The starting design is an antibody Fv that sits across a helix of a bacterial antibiotic biosynthesis monooxygenase, with loops from both chains in contact.

Target: MRHDAPLTEREDTARPAPGGPHAFTVEFRLKPGCAEAFMDLLTPVLDAMRHEPTFINAVLHRDPEDANRFMLYETWADLQDVIEVQIGRPYRQAFWDRLPDLLAEPRRIGTWQPMRSDFAFFSAW

Starting design: VH: QVQLVQSGAEVKKPGASVKVSCKASGYNIALHPVNWMRQAPGQGLEWMGWIFLFLNLTTYADKFQGRVTFTLDTSISTAYMELSRLRSDDTAVYYCARLPLVEDPNDYWGQGTLVTVSS VL: DVVMTQSPLSLPVTLGQPASISCRSSQSVKNVYGNDKLHWYLQKPGQSPQLLIYLASNRYSGVPDRFSGSGSGTDFTLKISRVEAEDVGVYYCMQGLHEPYTFGQGTKLEIK

The two are predicted to dock like this:
Amino acid sequence: MRHDAPLTEREDTARPAPGGPHAFTVEFRLKPGCAEAFMDLLTPVLDAMRHEPTFINAVLHRDPEDANRFMLYETWADLQDVIEVQIGRPYRQAFWDRLPDLLAEPRRIGTWQPMRSDFAFFSAW
Amino acid sequence: QVQLVQSGAEVKKPGASVKVSCKASGYNIALHPVNWMRQAPGQGLEWMGWIFLFLNLTTYADKFQGRVTFTLDTSISTAYMELSRLRSDDTAVYYCARLPLVEDPNDYWGQGTLVTVSS
Amino acid sequence: DVVMTQSPLSLPVTLGQPASISCRSSQSVKNVYGNDKLHWYLQKPGQSPQLLIYLASNRYSGVPDRFSGSGSGTDFTLKISRVEAEDVGVYYCMQGLHEPYTFGQGTKLEIK
């Protein structure tokens, strides 16, 4: 039984398949009083990353019962691009550097292969 | 200055397990993939897989699936490779490495750990 | 698996002369952004592999300029303009695009 097999393990293709779409769920539990600093650091990352050619979507959630808990859902066109390029982007580095001091516990990360995507715009309009 | 320092040589009997450590200094081991390779005596290099804790991802080459486990202890900046049910053709030098990525072209290799499997 | 085929496998060279090593992959190693995920390593006797060229043509920090890499897609070449005694060892090409990542068989460079 394979767990989270690499997307490129199909040996029956005539040419290499590009990396497929990949989604992440990232849960953040912050120390008390750290939510404003967290948002100040994360917002520039979100503002920049939405312009990346491989960016598909992102939704930032807050826990309605815990002001210190957030969840970021994000989808990228290519897992290898995330590993090779996105994590190393200069505009992410301040967030990476400061995040451990803001967290009450390590991030919890789920990794997913999208099977179906149904979105509507939230803006009125 | 970046270093990857591996545990010392091991001699094992067939059927046993071995656990090789790889301690990183000079960078945060959790933020970059840790690759494992091996090289049998007089032979070329063979990639075994990688662990990338930052994205909670672990990949094993099919040849080793079910026999190898990668783990990482961030509190001591150390990666581990455990290979079970050893056989004589597992005799090799095992390497941990940080390999080049497009936006991170750094390359660092451990010194290698000789594992000898003999009866 | 992507097969990396090096030629020649044995390369005796006179000091000061050029050397050339070919590497061919069974599939393209170019990513969707046009980067060739092809690297060249030298393993000197008794040592770990050391990177010479990354992404087909970029010389790694500290590598002498007598080393150069070229090629794209499936066909790659490492050149040494003037071989020195310290260049002795086994040269490997490696592709880092398709899992499992794979190495060529190695080219043993020796001084004649």
């Amino acid at each position: 039984m394979r767990h989270d097999a690499p997307l490129t393990e199909r040996e029956d293709t005539a040419r290499p398949a590009p990396g497929g779409p990949h989604a992440f769920t990232v849960e953040f539990r912050l120390k008390p009083g750290c939510a404003e600093a967290f948002m100040d650091l994360l917002t520039p990352v979100l503002d920049a990353m939405r312009h990346e050619p491989t960016f598909i979507n992102a939704v930032l959630h807050r826990d309605p019962e815990d002001a210190n808990r957030f969840m970021l859902y994000e989808t990228w066109a290519d897992l290898q691009d995330v590993i090779e390029v996105q994590i190393g982007r200069p505009y992410r580095q301040a967030f990476w550097d400061r995040l451990p001091d803001l967290l009450a516990e390590p991030r919890r990360i789920g990794t997913w292969q999208p099977m179906r995507s149904d979105f509507a715009f939230f803006s009125a309009w | 200055q970046v270093q990857l320092v591996q545990s010392g040589a091991e001699v094992k009997k067939p059927g046993a397990s071995v656990k090789v450590s790889c301690k990183a200094s000079g960078y945060n081991i959790a933020l970059h993939p840790v690759n494992w390779m091996r090289q049998a005596p007089g032979q070329g290099l063979e990639w075994m897989g990688w662990i990338f804790l930052f994205l909670n991802l672990t990949t094993y080459a099919d040849k080793f699936q079910g026999r190898v486990t990668f783990t990482l202890d961030t509190s001591i900046s150390t990666a581990y490779m455990e290979l079970s049910r050893l056989r004589s053709d597992d005799t090799a030098v095992y390497y941990c490495a940080r390999l080049p990525l497009v936006e991170d072209p750094n390359d660092y290799w451990g010194q290698g750990t000789l594992v000898t499997v003999s009866s | 698996d992507v097969v990396m085929t090096q030629s020649p496998l044995s390369l005796p060279v006179t000091l000061g002369q050029p050397a050339s090593i070919s590497c061919r992959s069974s599939q393209s190693v170019k990513n969707v952004y046009g980067n060739d995920k092809l690297h060249w390593y030298l393993q000197k006797p008794g040592q770990s592999p050391q990177l010479l060229i990354y992404l087909a043509s970029n010389r790694y920090s500290g590598v002498p300029d007598r080393f150069s890499g070229s090629g794209s897609g499936t066909d790659f070449t490492l050149k040494i303009s003037r071989v020195e005694a310290e260049d002795v060892g086994v040269y490997y090409c490696m592709q880092g695009l398709h899992e499992p990542y794979t190495f060529g068989q190695g080219t043993k460079l020796e001084i004649k």

All structures and binding effects described here are computed, and none is measured. H: and L: mark the binder's heavy and light chains, and unprefixed residues belong to the target. Numbering is sequential along each chain and follows no antibody scheme.

In CDR-H2, H:Trp50, H:Phe52, H:Phe54 and H:Leu55 cover a hydrophobic patch around Ile83 and Ile87. CDR-H3 hydrogen-bonds to Glu84 through its backbone, and H:Glu103 forms a salt bridge with Arg89. The light chain meets the helix's polar residues: L:Tyr33 hydrogen-bonds to Asp81 and L:Tyr101 to Gln80, while L:Lys37 pairs with Glu84. Each step mutates the parent sequence, meaning the best design so far.

Does H:Glu103Met bring stronger predicted binding than the starting design? Yes, and it becomes the parent sequence. Methionine gives up the Arg89 salt bridge, keeps the backbone bond to Glu84 and the Val85 contact, and also lies against Gly88. The pose shifts, and L:Lys37 now packs against Glu84. A flexible nonpolar side chain may suit this end of the helix better than a charge.

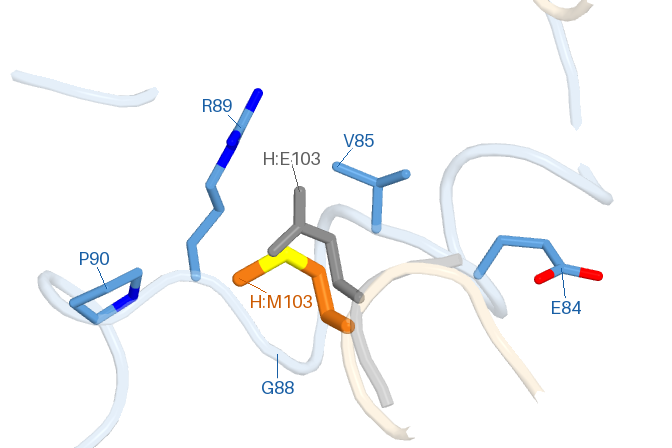
H:Glu103Met beside Glu84, Val85, Gly88 and Arg89, with the old side chain gray, the new one orange and target residues blue. The close-ups each come from a single predicted structure, whose polar contacts are dashed; the description keeps to bonds found in a majority of the models.

Assume H:Asn56Asp is introduced: is binding predicted to drop? No, it stays about level, and the parent sequence stands. Asparagine rests on Ile109 and hydrogen-bonds to its backbone, whereas aspartate only grazes it. That bond appears to contribute little on balance.

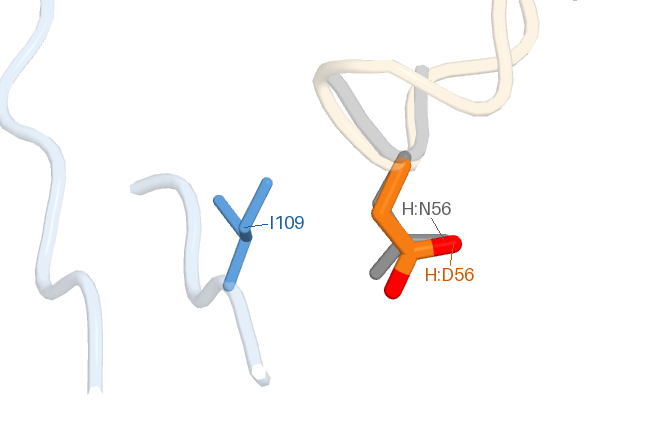
H:Asn56Asp beside Ile109.

Would you keep L:Gly96Asn or drop it? Either way, predicted binding hardly shifts, so glycine stays. Both residues merely brush Gln80 and Glu84 from CDR-L3, and the added side chain finds no firm partner.

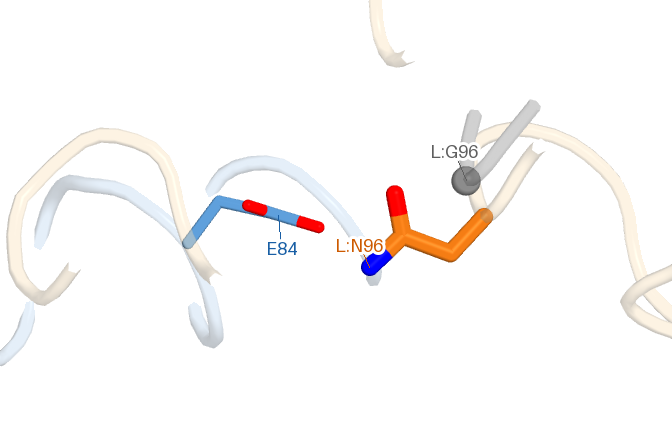
L:Gly96Asn near Glu84.

Does L:Tyr33Leu strengthen predicted binding? No, it roughly matches the parent sequence and is set aside. In the current pose, this CDR-L1 tyrosine hydrogen-bonds to Glu52, Gln86 and Arg89. Leucine loses those bonds but keeps the packing against Pro53, Asp81 and Val85, while L:Val32 gains contact with Asp78.

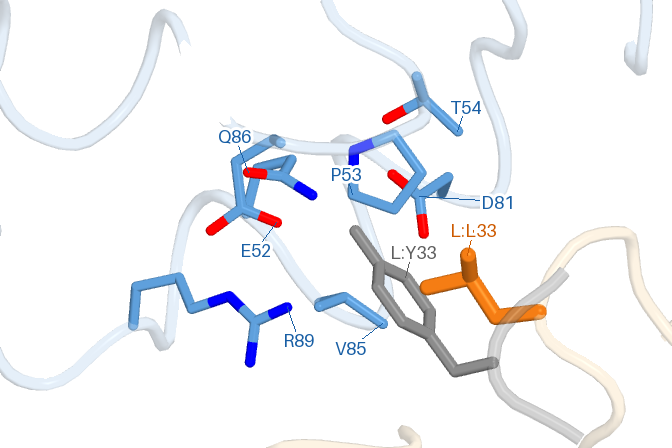
L:Tyr33Leu among Glu52, Pro53, Asp81, Val85, Gln86 and Arg89.

Suppose L:Tyr33Val is made: is binding expected to fall? No, it is expected to hold about steady, and tyrosine remains. Valine loses most of the packing as well as the hydrogen bonds, scarcely reaching Asp81. L:Val32 again meets Asp78, so either that contact compensates or the tyrosine matters less than its many contacts suggest.

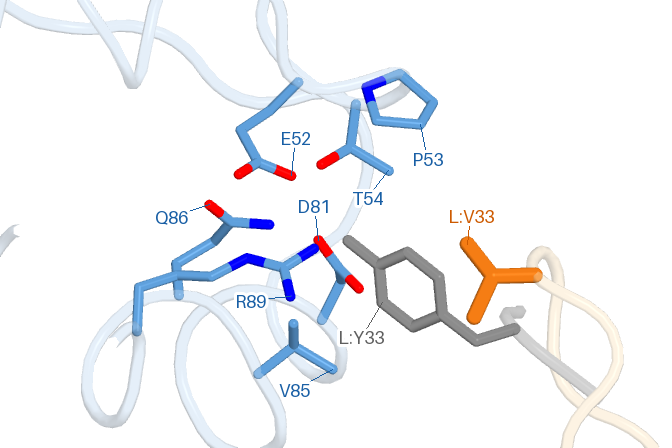
L:Tyr33Val with Pro53, Asp81 and Val85.

Would you keep H:Pro100His/H:Val102Arg? Drop it; predicted binding suffers greatly. In the parent sequence, H:Pro100 lightly touches Glu84, while H:Val102 packs against Glu84 and Val85 and bonds to Glu84 through its backbone. The variant cannot be placed reliably, so its contacts offer no explanation. The larger side chains may disrupt CDR-H3, but neither can be blamed alone.

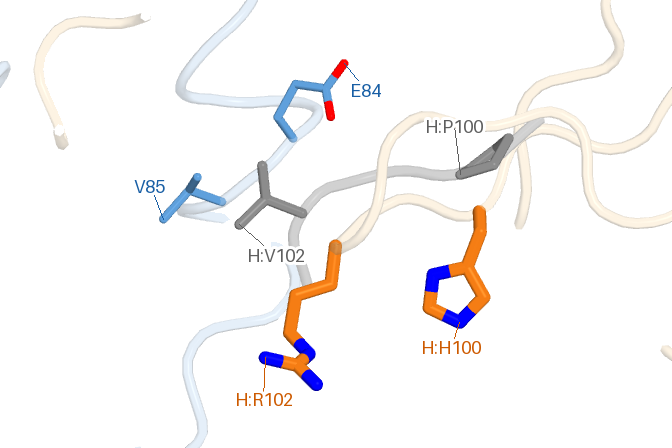
H:Pro100His/H:Val102Arg laid onto the parent sequence's pose, beside Glu84 and Val85.

Does L:Tyr101Phe give stronger predicted binding than the parent sequence? Yes, and it is carried forward. Removing the hydroxyl from this CDR-L3 residue ends its hydrogen bond to Gln80, but the ring still rests there. Perhaps that bond does not repay the cost of taking the hydroxyl out of water.

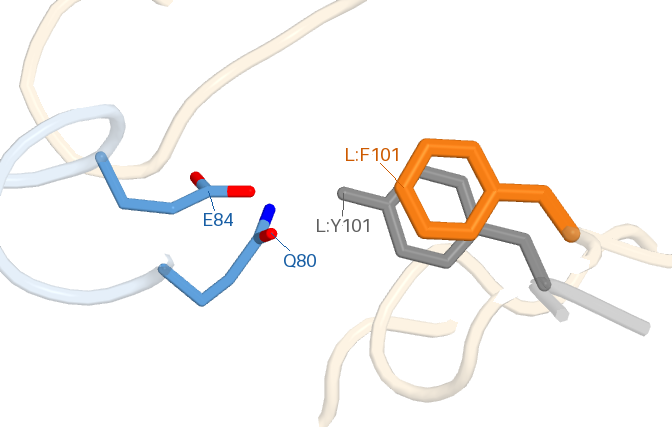
L:Tyr101Phe beside Gln80 and Glu84.

If H:Met103Glu is introduced, is binding predicted to drop? Yes, it drops, so methionine stays. Glutamate retains the backbone bond to Glu84 and the Val85 contact but loses the packing against Glu84 and Gly88. Neighboring H:Val102 also stops packing against Glu84. This supports the idea that methionine fits the helix end better.

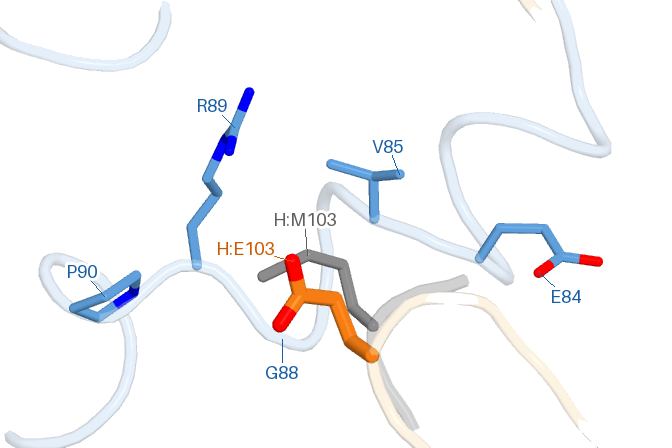
H:Met103Glu beside Glu84, Val85 and Gly88.

Is L:Glu99Phe one to keep or drop? It makes little difference to predicted binding, and glutamate is retained. This CDR-L3 position trades packing against Pro18 for a glancing contact with Gln80, so the new ring seems to find little surface to cover.

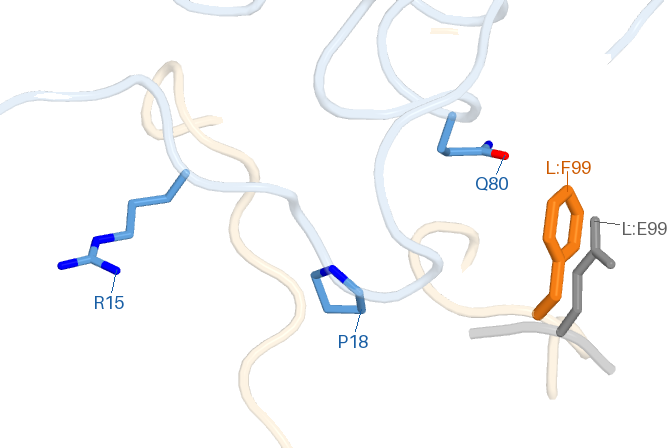
L:Glu99Phe with Arg15, Pro18 and Gln80.

Does H:Phe54Tyr improve predicted binding? No, it weakens it sharply and is discarded. Tyrosine preserves the packing against Ile87, Trp96 and Arg107 and the backbone bond to Arg107, and even adds a hydrogen bond to that arginine. Nearby, H:Asn56 loses its packing against Ile109. These changes hardly explain so large a penalty, though the hydroxyl may be costly in such hydrophobic surroundings.

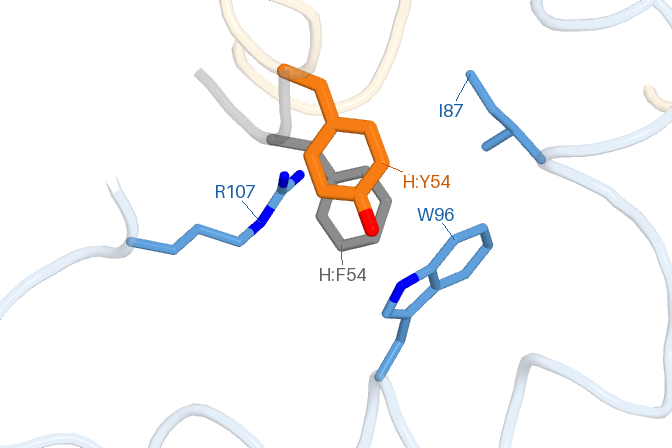
H:Phe54Tyr among Ile87, Trp96 and Arg107.

Assume H:Leu101Glu/H:Met103Glu is introduced: is binding expected to decline? Yes, it declines, and the parent sequence stands. H:Glu101 keeps leucine's contact with Glu84 but loses Ile83, which H:Pro33 now touches in a shifted pose. H:Glu103 loses the backbone bond and only skims Glu84, Val85 and Arg89. Added negative charge near Glu84 plausibly unsettles the loop, though the share due to H:Glu101 is unknown.

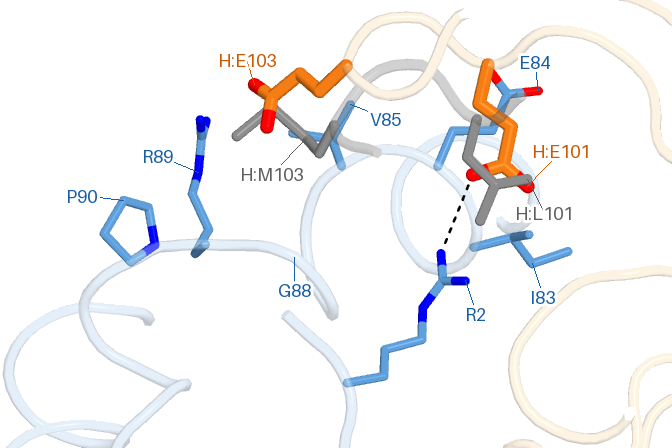
H:Leu101Glu/H:Met103Glu around Ile83, Glu84, Val85 and Arg89.

Would you keep H:Phe52Val/H:Pro100Arg or drop it? Drop it; modelled binding is far weaker. Phenylalanine spans Ile83 and Ile87, but valine reaches only Ile83, and the arginine finds no stable partner. H:Leu55 also loses Phe24, H:Leu101 loses Ile83, and H:Asn56 no longer packs against Ile109. New light-chain contacts with Pro53 and Gln80 apparently cannot offset this erosion, which either mutation could cause.

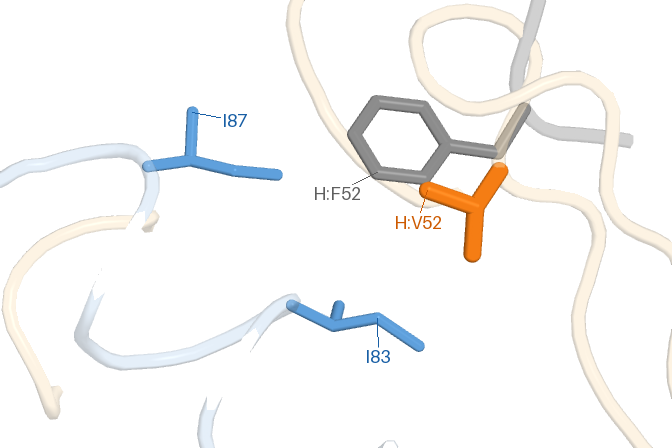
H:Phe52Val beside Ile83 and Ile87.

Does H:Leu101Pro bring stronger predicted binding? No, it weakens, so leucine stays. Proline touches Glu84 but not Ile83, and both H:Val102 and H:Met103 lose their backbone bonds to Glu84. Its rigid ring probably reshapes CDR-H3, at a cost that new contacts elsewhere with Ile83, Thr54 and Gln80 do not recover.

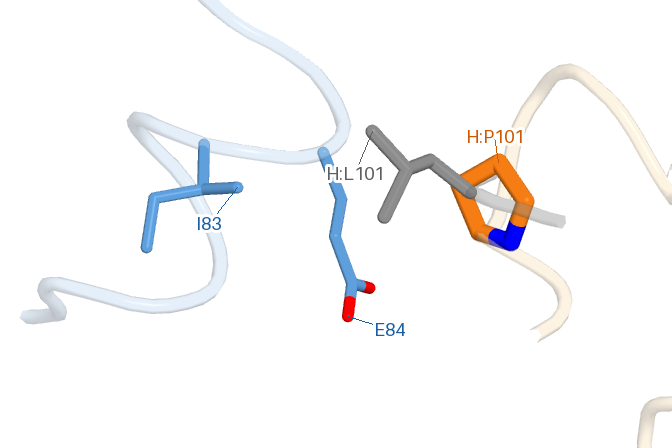
H:Leu101Pro beside Ile83 and Glu84.

Suppose L:Lys37Leu/L:Leu97Arg is made: is binding predicted to drop? No, it is predicted to rise, and both mutations join the parent sequence. L:Leu37 still packs against Glu84 without lysine's salt bridge, while L:Arg97 forms a salt bridge with Asp78 where leucine has no lasting contact. L:Val32 also gains Pro53, and the L:Gly96 backbone bonds to Gln80, although H:Met103 loses its packing against Glu84. The new charge pair may help, but the credit belongs to the mutations jointly.

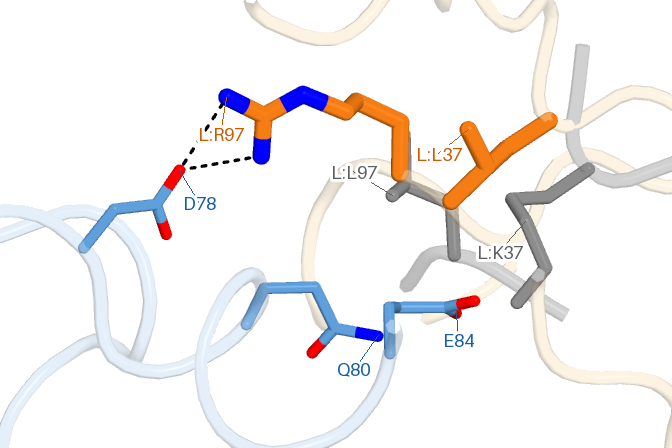
L:Lys37Leu/L:Leu97Arg with Asp78, Gln80 and Glu84.

Would you carry H:Met103Glu/L:Phe101Tyr forward? Drop it; predicted binding suffers. These reversions restore the Arg89 salt bridge and the Gln80 hydrogen bond while keeping the packing at both positions. The result agrees with the earlier single mutations and suggests that these polar groups cost more to shield from water than their bonds return.

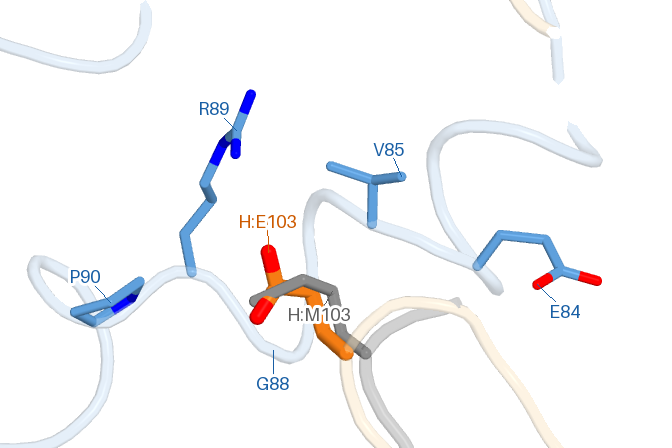
H:Met103Glu with Glu84, Val85, Gly88 and Arg89.

Does H:Leu55Ile/H:Leu57Thr outdo the parent sequence in predicted binding? No, it is about equal and is not adopted. H:Ile55 keeps Phe24 and Ile87 and adds Ile83, while H:Thr57 keeps Leu79 but loses Ile83 and Thr111. The gain and losses within CDR-H2 may roughly cancel.

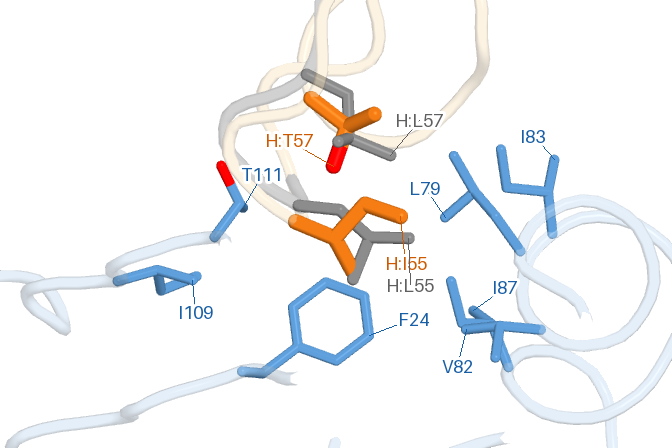
H:Leu55Ile/H:Leu57Thr among Phe24, Leu79, Ile83, Ile87 and Thr111.

The best design carries H:Glu103Met/L:Lys37Leu/L:Leu97Arg/L:Tyr101Phe. It is predicted to bind far better than the starting design, and its interface is modelled with confidence.

Final design: VH: QVQLVQSGAEVKKPGASVKVSCKASGYNIALHPVNWMRQAPGQGLEWMGWIFLFLNLTTYADKFQGRVTFTLDTSISTAYMELSRLRSDDTAVYYCARLPLVMDPNDYWGQGTLVTVSS VL: DVVMTQSPLSLPVTLGQPASISCRSSQSVKNVYGNDLLHWYLQKPGQSPQLLIYLASNRYSGVPDRFSGSGSGTDFTLKISRVEAEDVGVYYCMQGRHEPFTFGQGTKLEIK

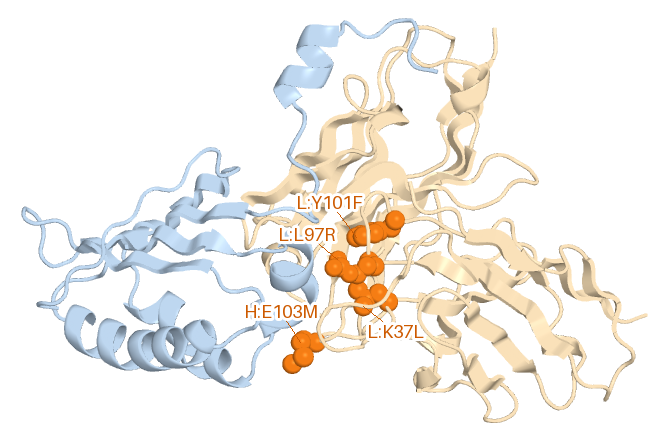
The final complex, with the target pale blue, the binder pale orange and side chains that differ from the start as orange spheres.

Against this target, the predictions favor hydrophobic cover over Ile83 and Ile87, supplied by H:Trp50, H:Phe52, H:Phe54 and H:Leu101 with help from H:Leu55 and H:Leu57. They also favor a CDR-H3 whose backbone bonds to Glu84 through H:Val102 and H:Met103, with the nonpolar methionine against Val85 and Gly88. On the light chain, they prefer the plain ring of L:Phe101 against Gln80, and the combination of nonpolar L:Leu37 at Glu84 with positive L:Arg97 at Asp78. H:Asn56, L:Tyr33, L:Gly96 and L:Glu99 tolerate the replacements tried, without benefit.

The predictions disfavor adding a hydroxyl to H:Phe54 or L:Phe101, replacing H:Met103 with glutamate, and replacing H:Leu101 with proline. Both pairs that replace H:Pro100 fare very poorly, though that position is never tested alone. Above all, they favor preserving the hydrophobic packing and the shape of CDR-H3, since an extra hydrogen bond or salt bridge here does not reliably improve predicted binding.